The target is an Fe2OG dioxygenase domain-containing protein.

Target sequence: MTTTTPSEKIASLAVVNYEKLASRDAAEVQKLVQASQTVGMFYLDLRGPRTQAIFEDVPTIFKTGHEFFTLPQQSEEKTQSLREGMERGYHVGKGFEYYEIARDEFQLGKWVLPATFEPQKERITRTIKTFNDAVQTVLTELCAAVDIKIPELSDDPTVPSDTALKLVYKPPIHDAGKVIHPWHTDFGLATLLWYDEVTTQLPIYDAKGAQTDAWETVPVIEGSVLINVADELAVKSGGRLHSTVHRVVAPPGAKRVRNGIIYLLRPYKA

Starting binder sequence: MIDEKDYDPDIPGPLNVILRMEAYGLPPLEPSKISKYMIDELYDYAKEELEDKPDNPKVKKAYDRVKELREKVHKLLE

All structures and effects on binding described here come from computation rather than measurement.

## Variant 1: P14L and E41R

The pair P14L and E41R scores far below the starting design. Originally, binder Pro14 in helix 1 rests against target Pro182 and His184, while binder Glu41 in helix 2 contacts target Val179 and Pro182 and forms a salt bridge with Arg247. The variant cannot be placed reliably on the target. An arginine facing target Arg247 would plausibly turn attraction into repulsion, but the leucine may also contribute. The starting sequence remains the working design.

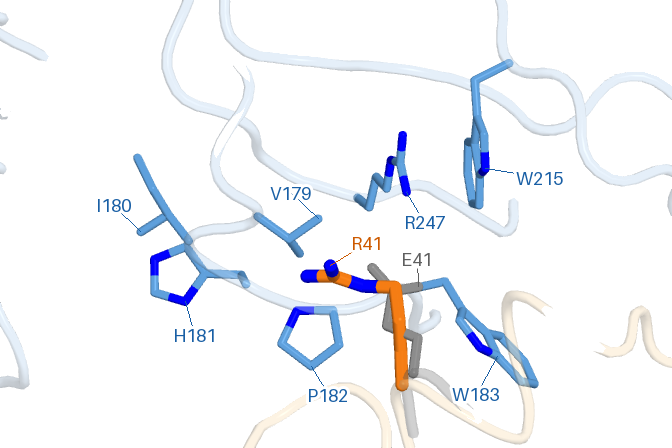
E41R is overlaid on the earlier pose near target Val179, Pro182 and Arg247, with the old side chain gray, the new one orange and target residues blue. These views use one predicted model apiece and draw its polar contacts as dashes; some don't hold up in repeat predictions, and the text doesn't count them.

## Variant 2: P14Q and I34H

Combining P14Q with I34H is predicted to be deleterious. It replaces the binder proline that lies against target Pro182 and His184, and a loop isoleucine that only grazes target Gln211. The binding mode is again uncertain. Both variants lacking Pro14 lose ground, suggesting that its compact ring suits this surface, although neither isolates it. Both substitutions are dropped.

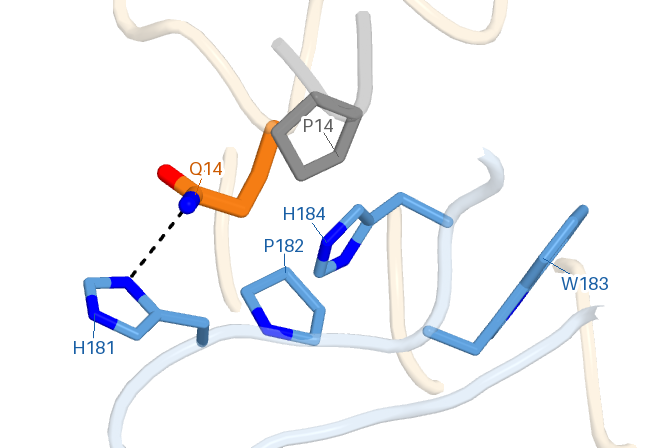
P14Q is shown beside target His181, Pro182, Trp183 and His184.

## Variant 3: P9Q

P9Q is predicted to be neutral. Binder Pro9, in the loop before helix 1, touches target Gly85, whereas the glutamine lies against target Glu87 and hydrogen bonds to it. The new bond may only repay the cost of taking both polar groups out of water. Pro9 stays.

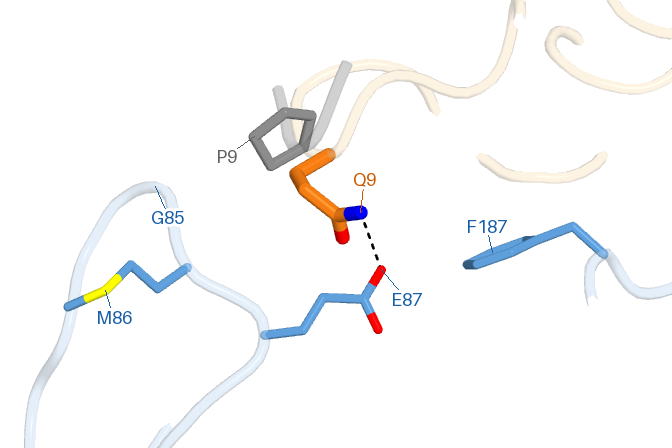
P9Q is shown with target Gly85, Met86, Glu87 and Phe187.

## Variant 4: Y7M

Y7M scores about level with the working design. In the same binder loop, Tyr7 hydrogen bonds to target Glu87 and contacts both it and Phe187. Methionine keeps only the Phe187 contact, which suggests that the hydrogen bond contributes little and that a nonpolar side chain is sufficient. The substitution is not adopted.

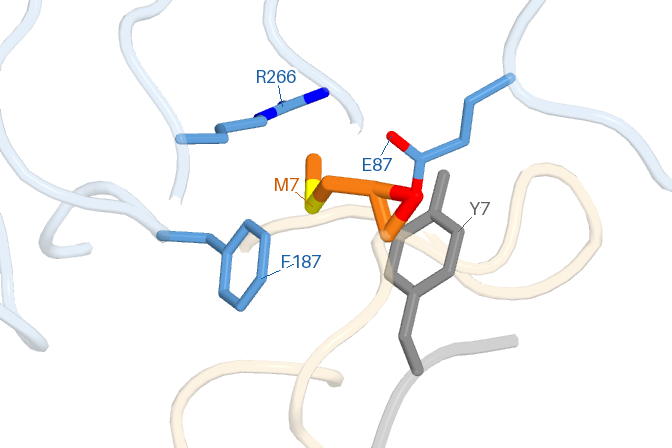
Y7M appears near target Glu87, Phe187 and Arg266, with the old binder overlaid on the new pose.

## Variant 5: M38N

With M38N, the binder is predicted to bind more tightly. Binder Met38 in helix 2 lies among target Trp183, Pro203, Gln211 and Trp215, with its backbone hydrogen bonded to Trp183. Asparagine gives up the Pro203 contact but keeps the others, adding hydrogen bonds to target Gln211, Trp215 and the Thr212 backbone. Despite its aromatic walls, this site appears to favor a short amide that can satisfy its polar groups.

Nearby, binder Ile34 gains contact with target Trp183, and binder Tyr37 loses its hydrogen bond to target Arg247. This variant becomes the working design.

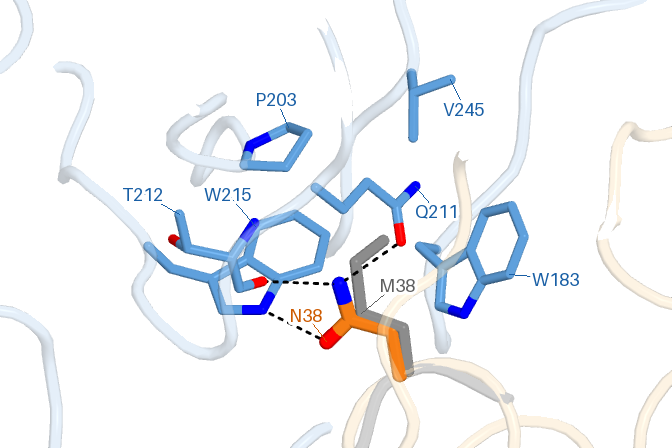
M38N is shown among target Trp183, Pro203, Gln211, Thr212 and Trp215.

## Variant 6: Y37E

Y37E leaves predicted binding essentially unchanged. Binder Tyr37, early in helix 2, leans on target Asp213. Glutamate maintains that contact and adds a hydrogen bond through its backbone, but also brings two negative charges close together. These effects may cancel, and Tyr37 is retained.

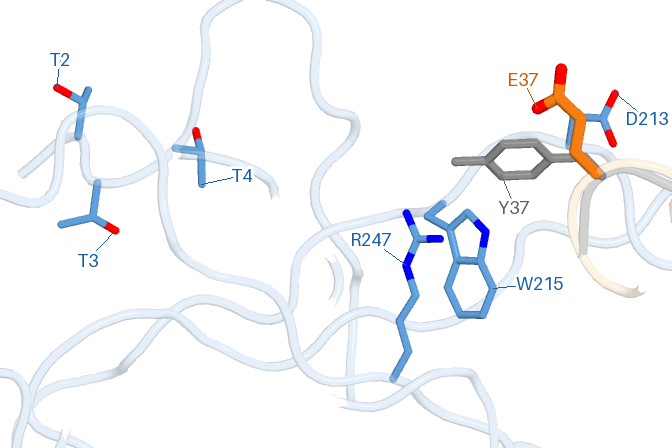
Y37E is shown near target Asp213, Trp215 and Arg247.

## Variant 7: P28G and E48D

Together, P28G and E48D score above the working design. Binder loop position 28 has no persistent target contact with either residue, and shortening Glu48 in helix 2 reduces its salt bridge with target Lys94 to a marginal touch. Neither local change explains the gain.

Elsewhere, binder Pro14, Val17 and Ile18 gain contacts with target His181, Thr185 and Trp183, respectively. A more flexible loop might let helix 1 settle closer, but the effects of the two substitutions cannot be separated. Both are carried forward.

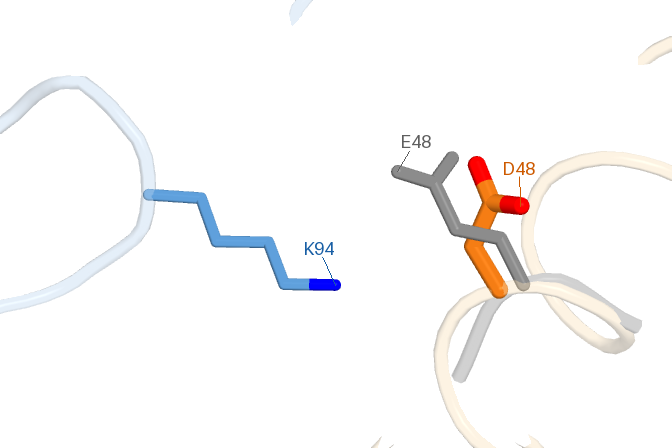
E48D is shown opposite target Lys94.

## Variant 8: I18R and D48M

The variant carrying I18R and D48M is predicted to bind much more weakly. Binder Ile18 in helix 1 sits against target Trp183, whereas arginine finds no stable partner on the target. Methionine at binder position 48 makes fuller contact with target Lys94 than aspartate does. Hydrogen bonds from binder Arg20 to target Thr185 and from the binder Ser35 backbone to target Gln211 also disappear. Lost hydrophobic packing on the tryptophan is a plausible cause, though this pair does not isolate it. Neither substitution is kept.

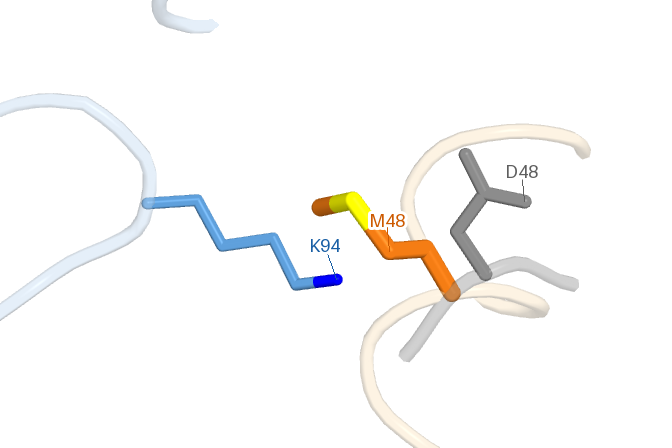
D48M is shown beside target Lys94.

## Variant 9: D10R

D10R is predicted to be beneficial. Binder Asp10, a loop residue, only brushes target Gly85, and arginine makes no lasting contact. Binder Asp48 gains a salt bridge with target Lys94, while binder Tyr7 loses its hydrogen bond to target Glu87. The contacts do not clearly explain the result, although reversing a negative charge in the neighborhood of Glu87 could improve longer-range electrostatics. Arg10 joins the working design.

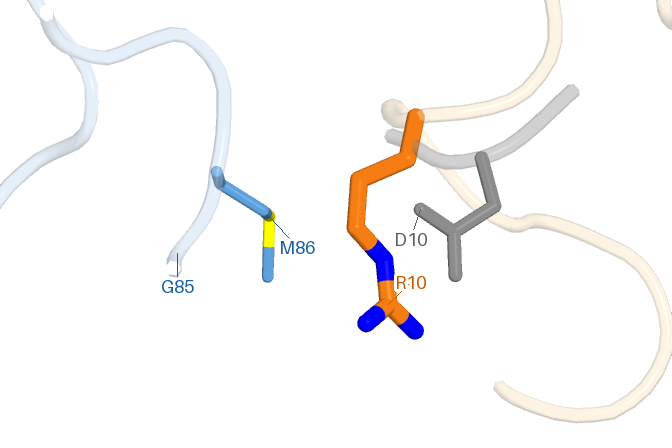
D10R is shown with target Gly85 and Met86.

## Variant 10: I18Y

On its own, I18Y is predicted to be strongly deleterious. Tyrosine fails to maintain the contact that binder Ile18 makes with target Trp183. Binder Ser35 again loses its backbone hydrogen bond to target Gln211, here gaining one to the Thr212 backbone. Tyrosine and arginine are both longer and more polar than isoleucine, so the two results suggest that position 18 needs a compact hydrophobic side chain. Ile18 remains.

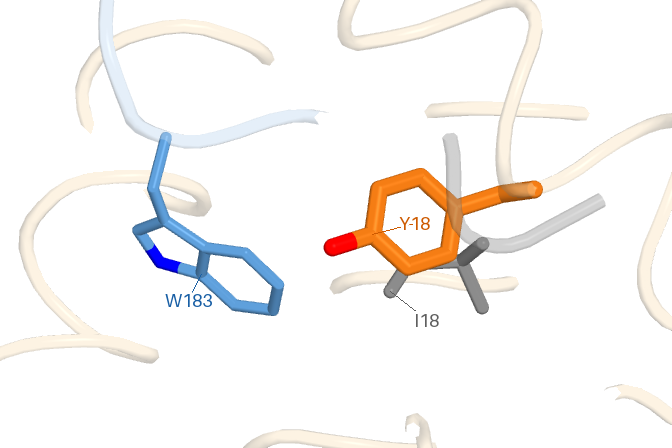
I18Y is shown next to target Trp183.

## Variant 11: V17S and L77N

Tighter binding is predicted for V17S combined with L77N. Binder Val17 in helix 1 contacts target His184 and Thr185. Serine stays against His184 and hydrogen bonds to both the backbone and side chain of Thr185, while binder Arg20 gives up a hydrogen bond to that threonine. Binder Met21 and Leu29 also come to rest on target Thr185 and Trp183, respectively.

Binder position 77 in helix 3 has no sustained target contact before or after. The small hydroxyl side chain is therefore the likelier source of the gain, although it is not tested alone. Both substitutions enter the working design.

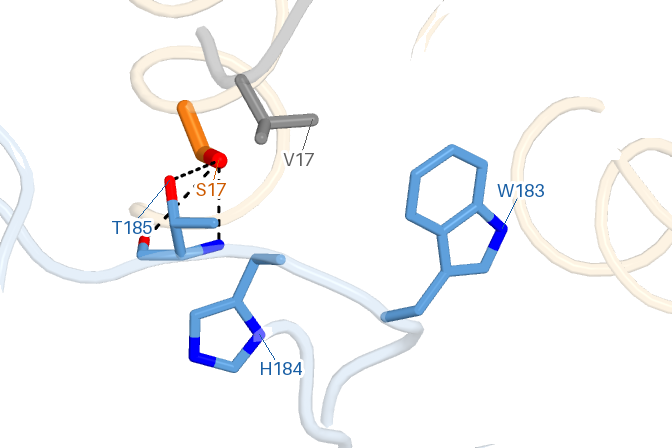
V17S is shown alongside target Trp183, His184 and Thr185.

## Variant 12: I34L

The predicted effect of I34L is neutral. Either isomer at this binder loop position lies against target Trp183, and binder Met21 also reaches that ring in the variant. The position appears to tolerate a change in aliphatic branching. The working design keeps Ile34.

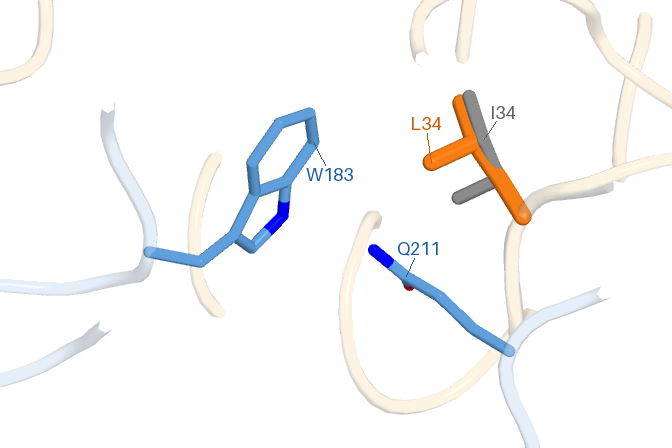
I34L is shown with target Trp183 and Gln211.

## Variant 13: P9L and I34V

P9L with I34V scores about the same as the working design. Binder Pro9 now rests on target Glu87, as does its leucine replacement. Valine at binder position 34 preserves the contact with target Trp183, although binder Ile18 loses its own. That loss carries no evident penalty here, so the earlier results at position 18 may reflect poorly accommodated side chains as well as lost packing. Neither substitution is adopted.

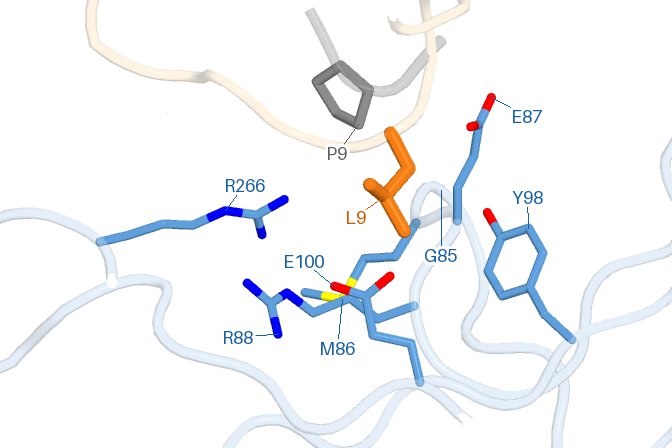
P9L is shown near target Gly85, Met86, Glu87 and Arg88.

## Variant 14: P9F

P9F makes no appreciable difference to predicted binding. Like proline, the binder phenylalanine contacts target Glu87, and its larger ring gains no further partner. Together with the glutamine and leucine variants, this suggests a permissive position at the edge of the interface. Pro9 is retained.

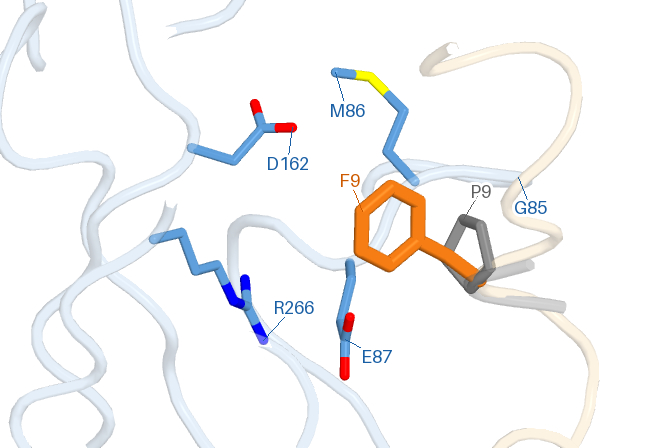
P9F is shown near target Gly85, Met86, Glu87 and Arg266.

## Variant 15: G28E and K36F

G28E and K36F are jointly predicted to be neutral. Binder Gly28 lies just within reach of target Trp183, whereas glutamate contacts target Val245. At binder position 36 in helix 2, lysine and phenylalanine both only skim target Asp213. Gains may be offset elsewhere, as binder Ile18, Met21 and Leu26 lose contact with target Trp183, Thr185 and Asp231, respectively. The working design is unchanged.

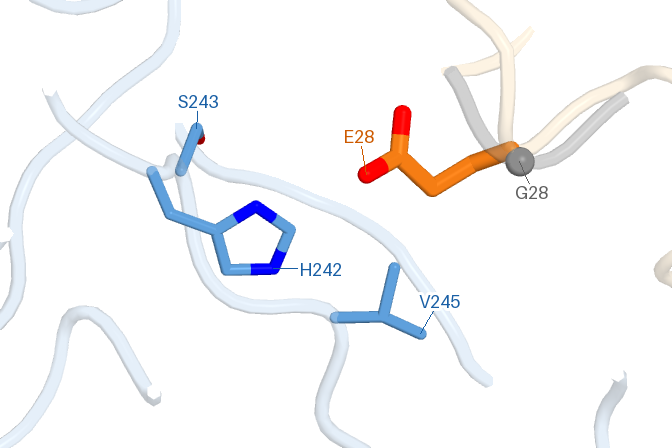
G28E is shown with target His242, Ser243 and Val245.

## Final design

The best design is variant 11, which carries D10R, V17S, P28G, M38N, E48D and L77N. It scores far above the starting design, and its interface is modelled with confidence.

Final binder sequence: MIDEKDYDPRIPGPLNSILRMEAYGLPGLEPSKISKYNIDELYDYAKDELEDKPDNPKVKKAYDRVKELREKVHKLNE

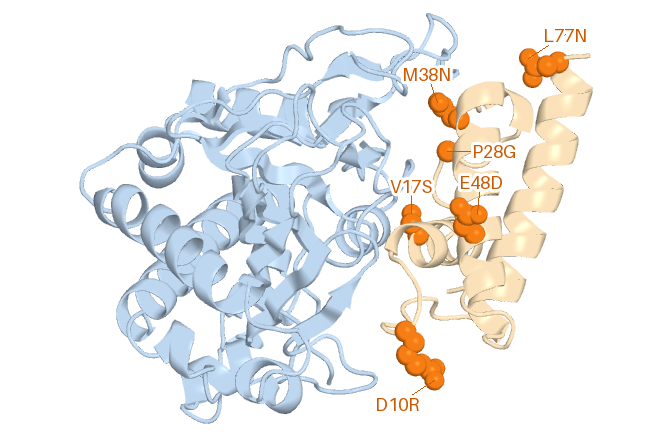
The final complex is shown with the target pale blue, the binder pale orange and side chains that differ from the start as orange spheres.

## What the target favors

The predictions favor a binder that surrounds the target loop from His181 to Thr185. Binder Ile18, Leu29, Ile34 and Leu42 supply aliphatic contacts to target Trp183, while binder Pro14 fits against the neighboring residues. Short polar side chains are favored where hydrogen-bonding partners lie close: most clearly binder Asn38 at target Gln211 and Trp215, and probably binder Ser17 at target Thr185.

Around this center, binder Arg20 pairs with target Asp231, binder Glu41 with target Arg247, and binder Glu49 and Asp52 with target Lys94. Binder Tyr24 and Ser35 hydrogen bond to target Glu232 and Asp213, respectively. None of these is tested individually.

The predictions argue against long polar or bulky aromatic residues at binder position 18 and, less certainly, against replacing Pro14 or placing a positive charge at 41. The substitutions tried at binder positions 7, 9, 36 and 37, and aliphatic exchanges at 34, are tolerated but bring no predicted gain.